# Reshaping a minibinder against the Vsr endonuclease

A phenylalanine, carried on a loop beside a helix rich in arginine, is the landmark of this site on Vsr, a DNA mismatch endonuclease from Rhizobiaceae. All structures and effects on binding described here were computed predictions, and none was measured.

Target sequence: MPALKRTDVHSPSVRSFNMSRIRSVDTAPEMLIRRGLHARGRRFRLHTPNVPGRPDLLFPKHQAAFFVHGCFWHGHTCPLFRVPASRTEFWIRKIGANRLRDQRNSQELVAQGWRVLVIWECSTRGRAKRPVGEVLDLCESFLDGDTKRMEITGEWE

Starting minibinder, 83 residues: MEELVEYALRAIEEFERRRPQGASRYEFQRLVVASMPVLVAVPKKLARRLFRAIERGLRSKDVERDARKLREELERILRELRR

In silico complex, binder last:
């Protein structure tokens, strides 16, 4: 989604549709995953009570819990992450608290029999992003398999 | 709390075992991120020197020295927690 502004070349209905899709919803990693899996016929729940960590998507049929994590907020060392230069102690503690909570939630989920998939922002956005169809294929492979824990990242050297 | 420190120490031990030539600041940031839960979980006074070592390392070009300093401070924290 690097080019947000359109030039002409489309019919009015196609151009209108694209502008609606380009807005913040289409750039949000979670919405890309939700819409993509929905379009492929996958059913999931949002905001299920009593599930540790409040997974972004829950698949009870597959006993799978998905988290779509922002790389900065959750401290993923990838091209999207840098320790901030200002208010460094504040951010280190904030990100550290998020990481501690993520670790505890993942342990709790696995102990309850859930399979856990983390989809990192860098897989869907930025210079390391993968084609979205590839990310969705990996999500479905996880759903249809028996792997207990998996992370989907972008690709960088 | 001890488990968090031990996890961070394992990350440093893996870095030291690999002995990456010309390790980038990216490798140091991995060690910082591994150490972040410790800074949250232990009292601020106990964590202060670890935070200072992190701050210095973020501005340094000597990743091996910076990693050793992180190890030293994490080991100190672990000893204090075991008292």
């Amino acid at each position: 989604m690097p080019a947000l502004k359109r030039t002409d070349v489309h019919s009015p209905s196609v151009r209108s549709f694209n502008m609606s899709r380009i807005r913040s919803v289409d750039t949000a990693p979670e919405m890309l995953i939700r819409r993509g899996l929905h379009a492929r016929g996958r059913r999931f729940r949002l905001h299920t009570p009593n599930v540790p960590g409040r997974p972004d998507l829950l698949f009870p049929k597959h006993q799978a819990a998905f988290f779509v994590h922002g790389c900065f907020w959750h401290g993923h060392t990838c091209p999207l992450f840098r320790v901030p230069a200002s208010r460094t102690e504040f951010w280190i503690r904030k990100i550290g608290a998020n990481r501690l909570r993520d670790q505890r939630n993942s342990q709790e989920l696995v102990a309850q029999g859930w399979r856990v998939l983390v989809i990192w922002e860098c897989s869907t956005r930025g210079r390391a992003k993968r084609p979205v169809g590839e990310v969705l294929d990996l999500c479905e492979s996880f759903l249809d398999g028996d792997t207990k824990r998996m992370e989907i990242t972008g690709e960088w050297e | 709390m001890e488990e968090l420190v031990e996890y961070a120490l394992r990350a440093i031990e893996e870095f030291e075992r690999r002995r990456p030539q010309g390790a980038s600041r990216y490798e140091f940031q991995r060690l910082v991120v591994a150490s972040m839960p410790v800074l949250v979980a232990v009292p601020k006074k106990l964590a202060r020197r670890l935070f200072r070592a992190i701050e210095r390392g973020l501005r340094s070009k000597d990743v091996e020295r910076d990693a050793r300093k992180l190890r030293e401070e994490l080991e100190r924290i672990l000893r204090e927690l075991r008292r």

At the start, the binder's second helix ran from the target's loop residues Thr77 and Phe81 to its helical stretch between Ile92 and Leu100, with the first and third helices adding contacts. Each mutant carried two swaps in the binder and was compared with the incumbent, the best design up to that point.

## 1. Val33→Tyr and Leu39→Asp

This mutant was predicted to be strongly deleterious. In helix 2, Val33 had nestled against the target's Thr77, Phe81 and Arg99, while the backbone of Leu39 hydrogen-bonded to target Arg93. The mutant could not be docked reliably, leaving the cause unclear, and the starting design remained the incumbent.

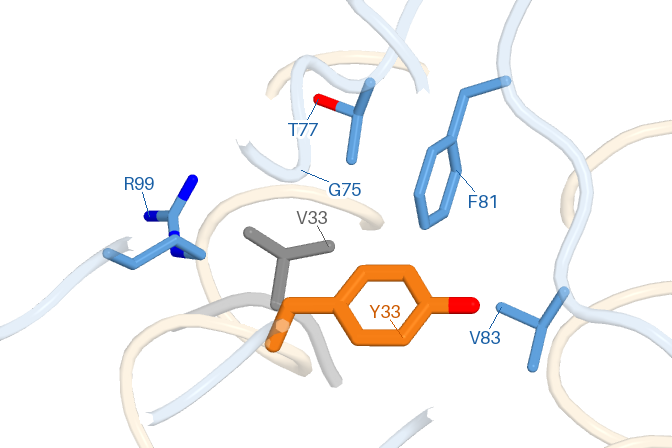
Val33→Tyr near target Thr77, Phe81 and Arg99, with the old side chain gray, the new one orange and target residues blue. Each close-up shows one of several predicted models, with close polar atoms joined by dashes; only those that persist from model to model count as bonds in the text.

## 2. Pro37→Glu and Leu39→Glu

Together these helix 2 swaps were predicted to be beneficial. Pro37 had touched only target Leu100, whereas Glu37 kept that contact, formed a salt bridge with Arg99 and hydrogen-bonded to Gln103. Glu39 lay against target Arg93 in a second salt bridge. Acidic side chains plausibly suited this positively charged helix.

Elsewhere, binder Ser24 and Tyr26 picked up the target's Glu157, Arg127 and Trp156, while binder Gln29 lost a hydrogen bond to Val83 and Lys44 left the like-charged Arg93. This mutant became the incumbent.

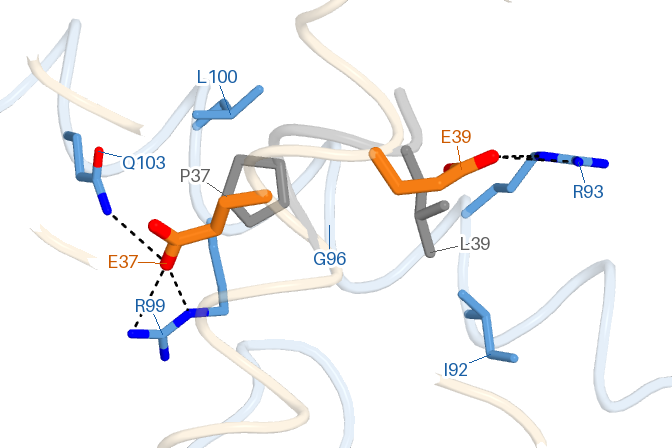
Pro37→Glu and Leu39→Glu beside target Arg93, Arg99, Leu100 and Gln103.

## 3. Tyr26→Ser and Glu39→Asp

The prediction for this pair was strongly deleterious. Tyr26, in helix 2, had rested on the target's Cys78, Pro79, Trp156 and Glu157 and hydrogen-bonded to Arg127; little Ser26 held nothing steadily. Asp39 still paired with target Arg93 but no longer packed along it. The binder shifted, probably for want of reach at one or both positions.

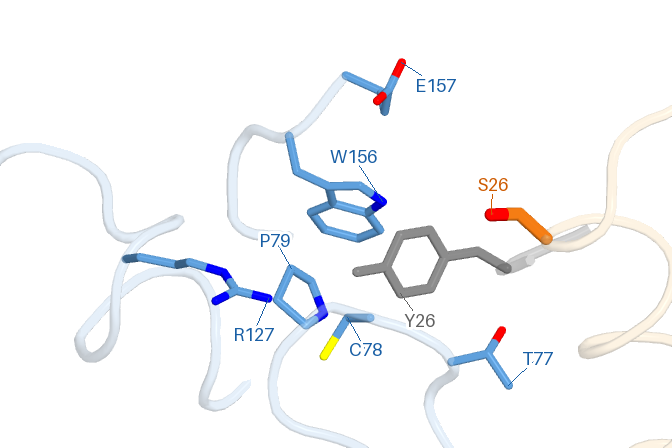
Tyr26→Ser among target Cys78, Pro79, Arg127, Trp156 and Glu157.

## 4. Phe51→Leu and Glu55→Arg

These helix 3 swaps were predicted to be beneficial. Leu51 retained the phenylalanine's contacts with target Glu89 and Ile92, giving up Arg93. Glu55 had only grazed target Ile92, but Arg55 reached Glu89 and formed a salt bridge. Matching that negative charge was the likely advantage, although neither swap was tested alone. Both were carried into the new incumbent.

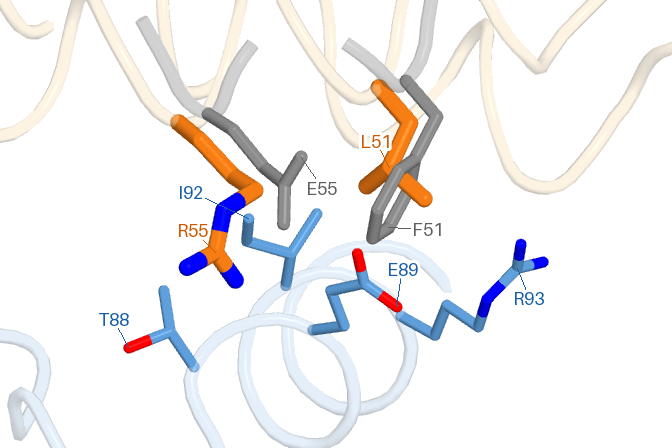
Phe51→Leu and Glu55→Arg facing target Glu89, Ile92 and Arg93.

## 5. Glu37→Tyr and Glu39→Asp

A strongly deleterious effect was predicted. The two glutamates had paired with target Arg99 and Arg93, and this mutant removed one charge and shortened the side chain carrying the other. No dependable complex emerged to show which mattered, so the incumbent stayed.

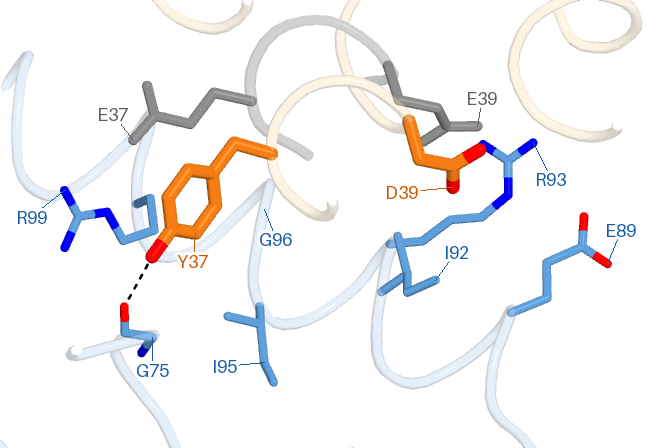
Glu37→Tyr and Glu39→Asp near target Ile92, Arg93 and Arg99.

## 6. Leu4→Tyr and Ile54→Met

This combination was predicted to be strongly deleterious. Tyr4 in helix 1 still met target Leu100, and Met54 in helix 3 still met Ile92, so local contacts did not explain the loss. Farther away, binder Gln29 gained target Arg82 and Val83, while Ser24 and Tyr26 let go of Glu157, Arg127 and Trp156. The new side chains may have subtly reseated the binder.

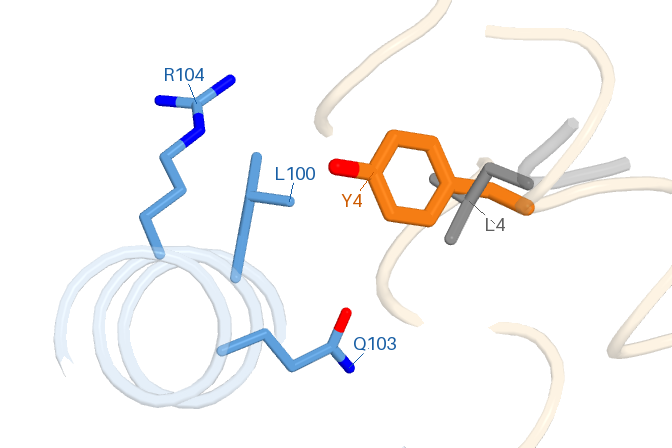
Leu4→Tyr beside target Leu100, Gln103 and Arg104.

## 7. Arg30→Leu and Val40→Trp

The modelled effect was strongly deleterious, with no trustworthy binding arrangement. In helix 2, Arg30 had leaned on target Thr77, and Val40 had sat against Arg93, Gly96, Ala97 and Leu100. Glycine and alanine let a partner helix approach closely, and tryptophan may have been too bulky there, though Leu30 could also have contributed.

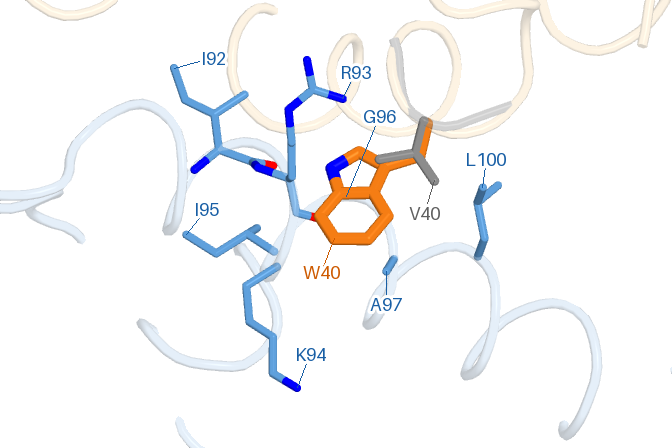
Val40→Trp, laid onto the earlier design's pose, against target Arg93, Gly96, Ala97 and Leu100.

## 8. Val33→Glu and Leu58→Val

These swaps, too, were predicted to be strongly deleterious. Val33 had fitted among the target's Gly75, Thr77, Phe81 and Arg99, and Leu58 in helix 3 had spanned Val83 and Ile92. Burying a charge or shortening the leucine might each have been costly, but the mutant's placement was too uncertain to tell.

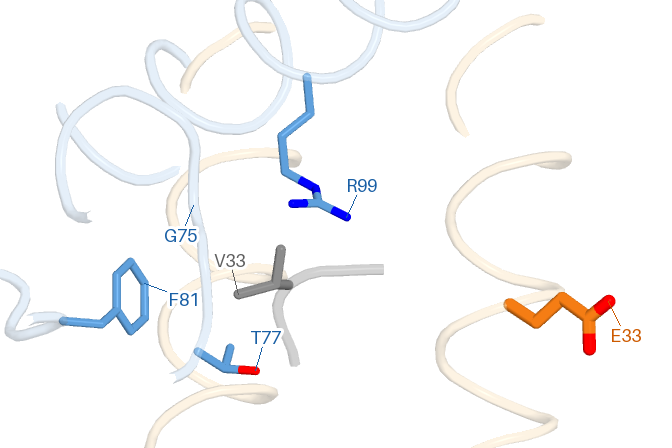
Val33→Glu, laid onto the earlier design's pose, among target Gly75, Thr77, Phe81 and Arg99.

## 9. Tyr26→Arg and Glu37→Asp

The pair was predicted to be deleterious. Arg26 kept target Trp156 and formed a salt bridge with Glu157, but gave up Cys78, Pro79 and the hydrogen bond to Arg127. Binder Ser24 and Gln29 also lost contacts. Since Asp37 preserved all the glutamate's partners, the likelier explanation was that an ion pair could not replace the tyrosine's ring and hydroxyl.

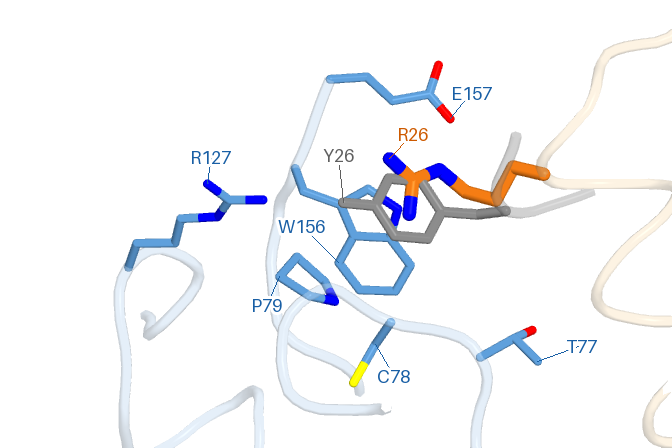
Tyr26→Arg near target Pro79, Arg127, Trp156 and Glu157.

## 10. Glu37→Met and Glu39→Tyr

This mutant was predicted to be neutral, and the incumbent was retained. Met37 lay against target Arg99 and Leu100 without the salt bridge or the hydrogen bond to Gln103. Tyr39 packed against target Ile92 and Arg93 and hydrogen-bonded to Glu89 and Arg93, while binder Tyr26 gained a backbone hydrogen bond to Thr77. Packing and hydrogen bonds apparently made up for two lost salt bridges.

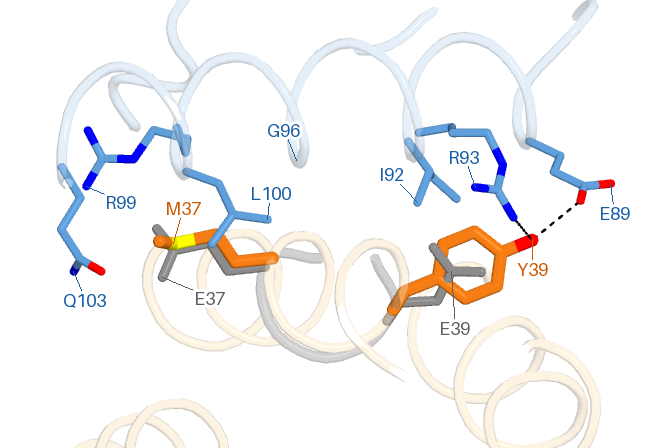
Glu37→Met and Glu39→Tyr along target Glu89, Ile92, Arg93, Arg99 and Leu100.

## 11. Glu37→Asp and Arg59→Pro

Here the predicted effect was strongly deleterious. Asp37 held target Arg99 and Gln103 but lost Leu100. Arg59 had hydrogen-bonded to the backbone of target Val83 and touched Ala85, whereas Pro59 made no lasting contact. Proline also tends to disrupt helices, and because Asp37 had appeared in the milder mutant 9, suspicion fell mainly on this change to helix 3.

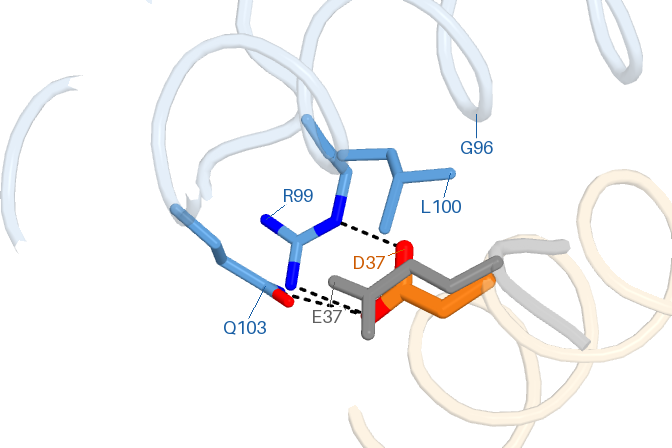
Glu37→Asp beside target Arg99, Leu100 and Gln103.

## 12. Leu4→Phe and Leu58→Ile

Though chemically conservative, these swaps were predicted to be strongly deleterious. Leu4 had contacted target Leu100, and Leu58 had contacted Val83 and Ile92. The mutant found no convincing position on the target. Side-chain shape may have mattered at either site, since phenylalanine is bulkier than leucine and isoleucine branches closer to the backbone.

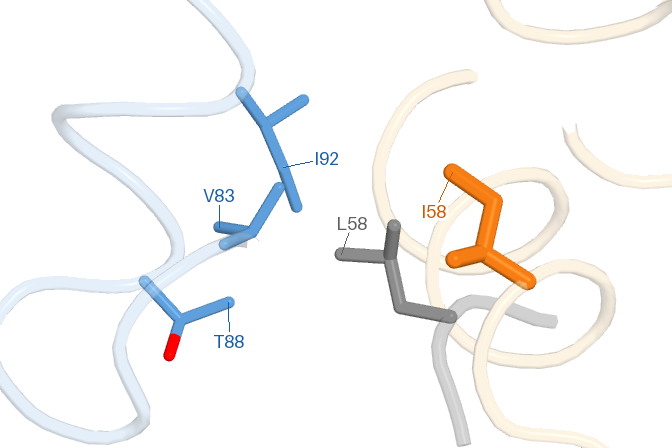
Leu58→Ile, laid onto the earlier design's pose, near target Val83, Thr88 and Ile92.

## 13. Val40→Lys and Arg55→Ser

The computed outcome was strongly deleterious. Lys40 kept target Gly96, Ala97 and Leu100 but lost Arg93, whose positive charge may have repelled it. Ser55 merely brushed target Thr88 and Ile92, forfeiting the salt bridge to Glu89. Binder Leu4 and Ser24 lost their contacts as well.

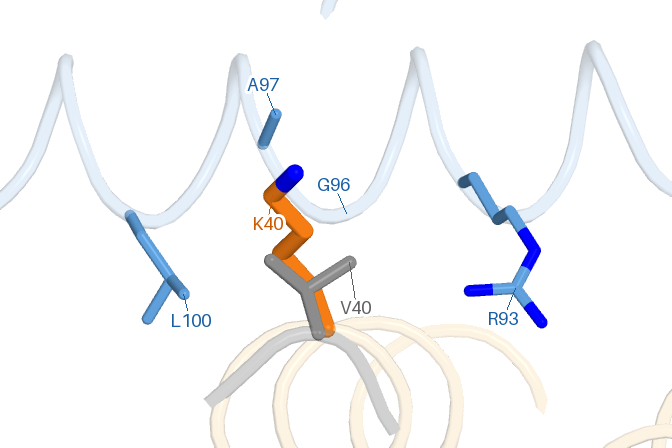
Val40→Lys against target Arg93, Gly96, Ala97 and Leu100.

## 14. Tyr26→Asn and Val33→Tyr

These two swaps were predicted to be deleterious. Asn26 only skimmed target Thr77 and Trp156, and binder Ser24 and Gln29 lost contacts. Tyr33 kept all the valine's partners and added target Val83, so the missing ring at position 26 seemed the likelier cause. The fit of Tyr33 also cast suspicion on Asp39 in mutant 1, albeit in a different background.

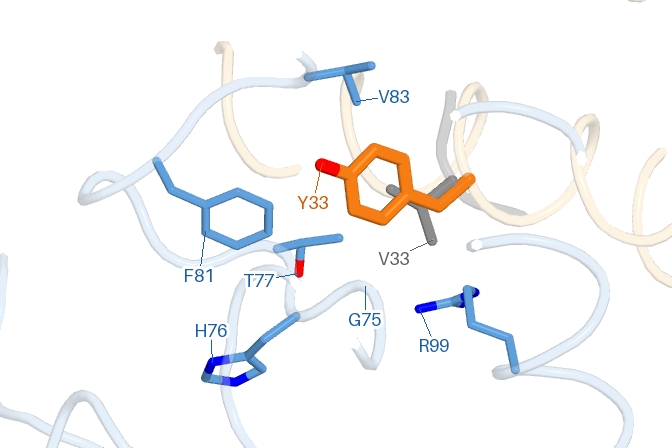
Val33→Tyr among target Gly75, Thr77, Phe81, Val83 and Arg99.

## 15. Val40→Ile and Leu58→Gln

The mutant was predicted to be strongly deleterious and yielded no credible complex. Isoleucine added bulk where valine had met target Gly96 and Ala97, while glutamine put a polar group where leucine had met Val83 and Ile92. Either could have spoiled the fit.

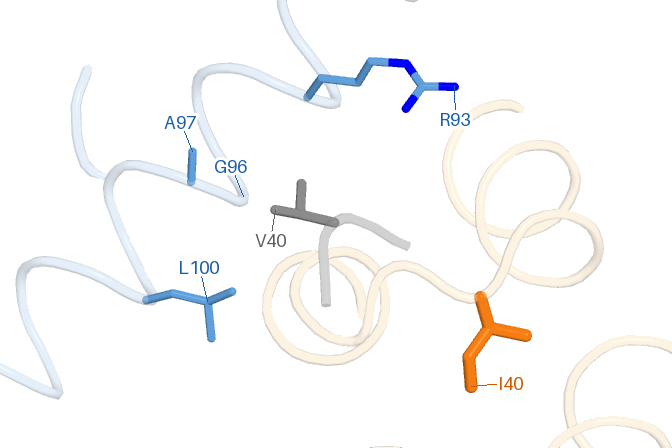
Val40→Ile, laid onto the earlier design's pose, against target Arg93, Gly96, Ala97 and Leu100.

## 16. Leu51→Ile and Arg55→Glu

A strongly deleterious result was predicted for this pair. The binder moved: Ile51 left target Glu89 and Ile92 and barely reached Arg87, while Glu55 exchanged the Glu89 salt bridge for contact with Lys94. Binder Leu4 lost Leu100, and Tyr26 lost Arg127. Charge reversal probably contributed, but earlier designs with Glu55 and Phe51 had docked at the usual site, so Ile51 may have mattered too.

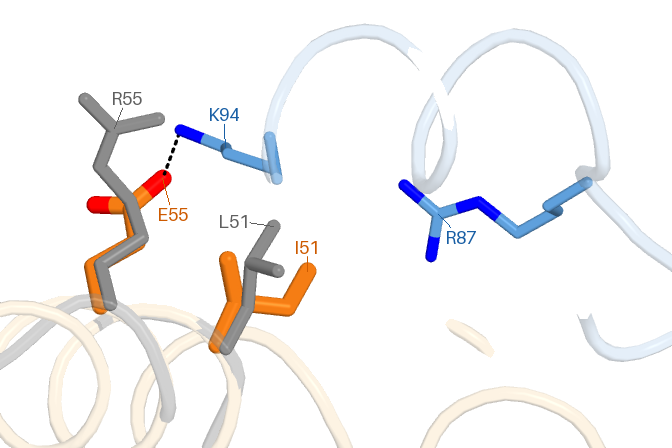
Leu51→Ile and Arg55→Glu near target Arg87 and Lys94, with the old binder laid onto the new pose.

## What this target wants from a binder

The best design was mutant 4, carrying Pro37→Glu, Leu39→Glu, Phe51→Leu and Glu55→Arg. Its interface was modelled with confidence, and it was predicted to bind far better than the start.

Final sequence: MEELVEYALRAIEEFERRRPQGASRYEFQRLVVASMEVEVAVPKKLARRLLRAIRRGLRSKDVERDARKLREELERILRELRR

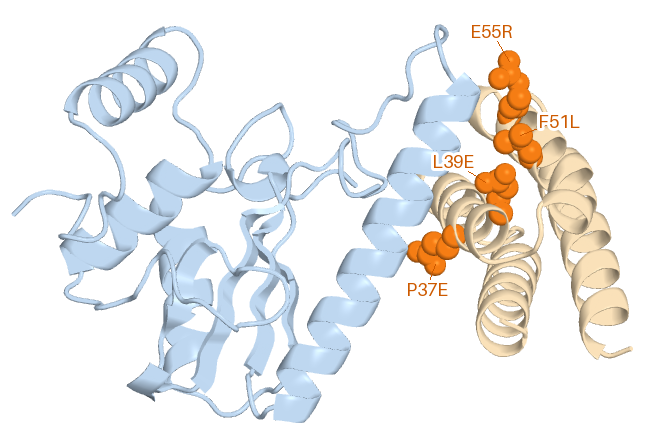
The final complex, with the target pale blue, the binder pale orange and side chains that differ from the start as orange spheres.

The predictions favored complementary charges: binder Glu37 and Glu39 opposite target Arg99 and Arg93, and binder Arg55 opposite Glu89. Met37 with Tyr39 did about as well, suggesting that side chains long enough to pack can stand in for the two acids.

They also favored a close hydrophobic fit, with binder Val33 near target Phe81, Val40 against Gly96 and Ala97, Leu4 on Leu100, and Met36, Leu51, Ile54 and Leu58 around Ile92. At the loops, binder Tyr26 supplied a ring for Pro79 and Trp156 and a hydrogen bond to Arg127, while Arg59 held the backbone of Val83.

The predictions argued against replacing Tyr26 or Leu58, enlarging Leu4 or Val40, shortening Glu39 to aspartate, dropping the positive charge at 55, or placing proline at 59. Because every swap came with a partner, each warning remains an inference from paired changes.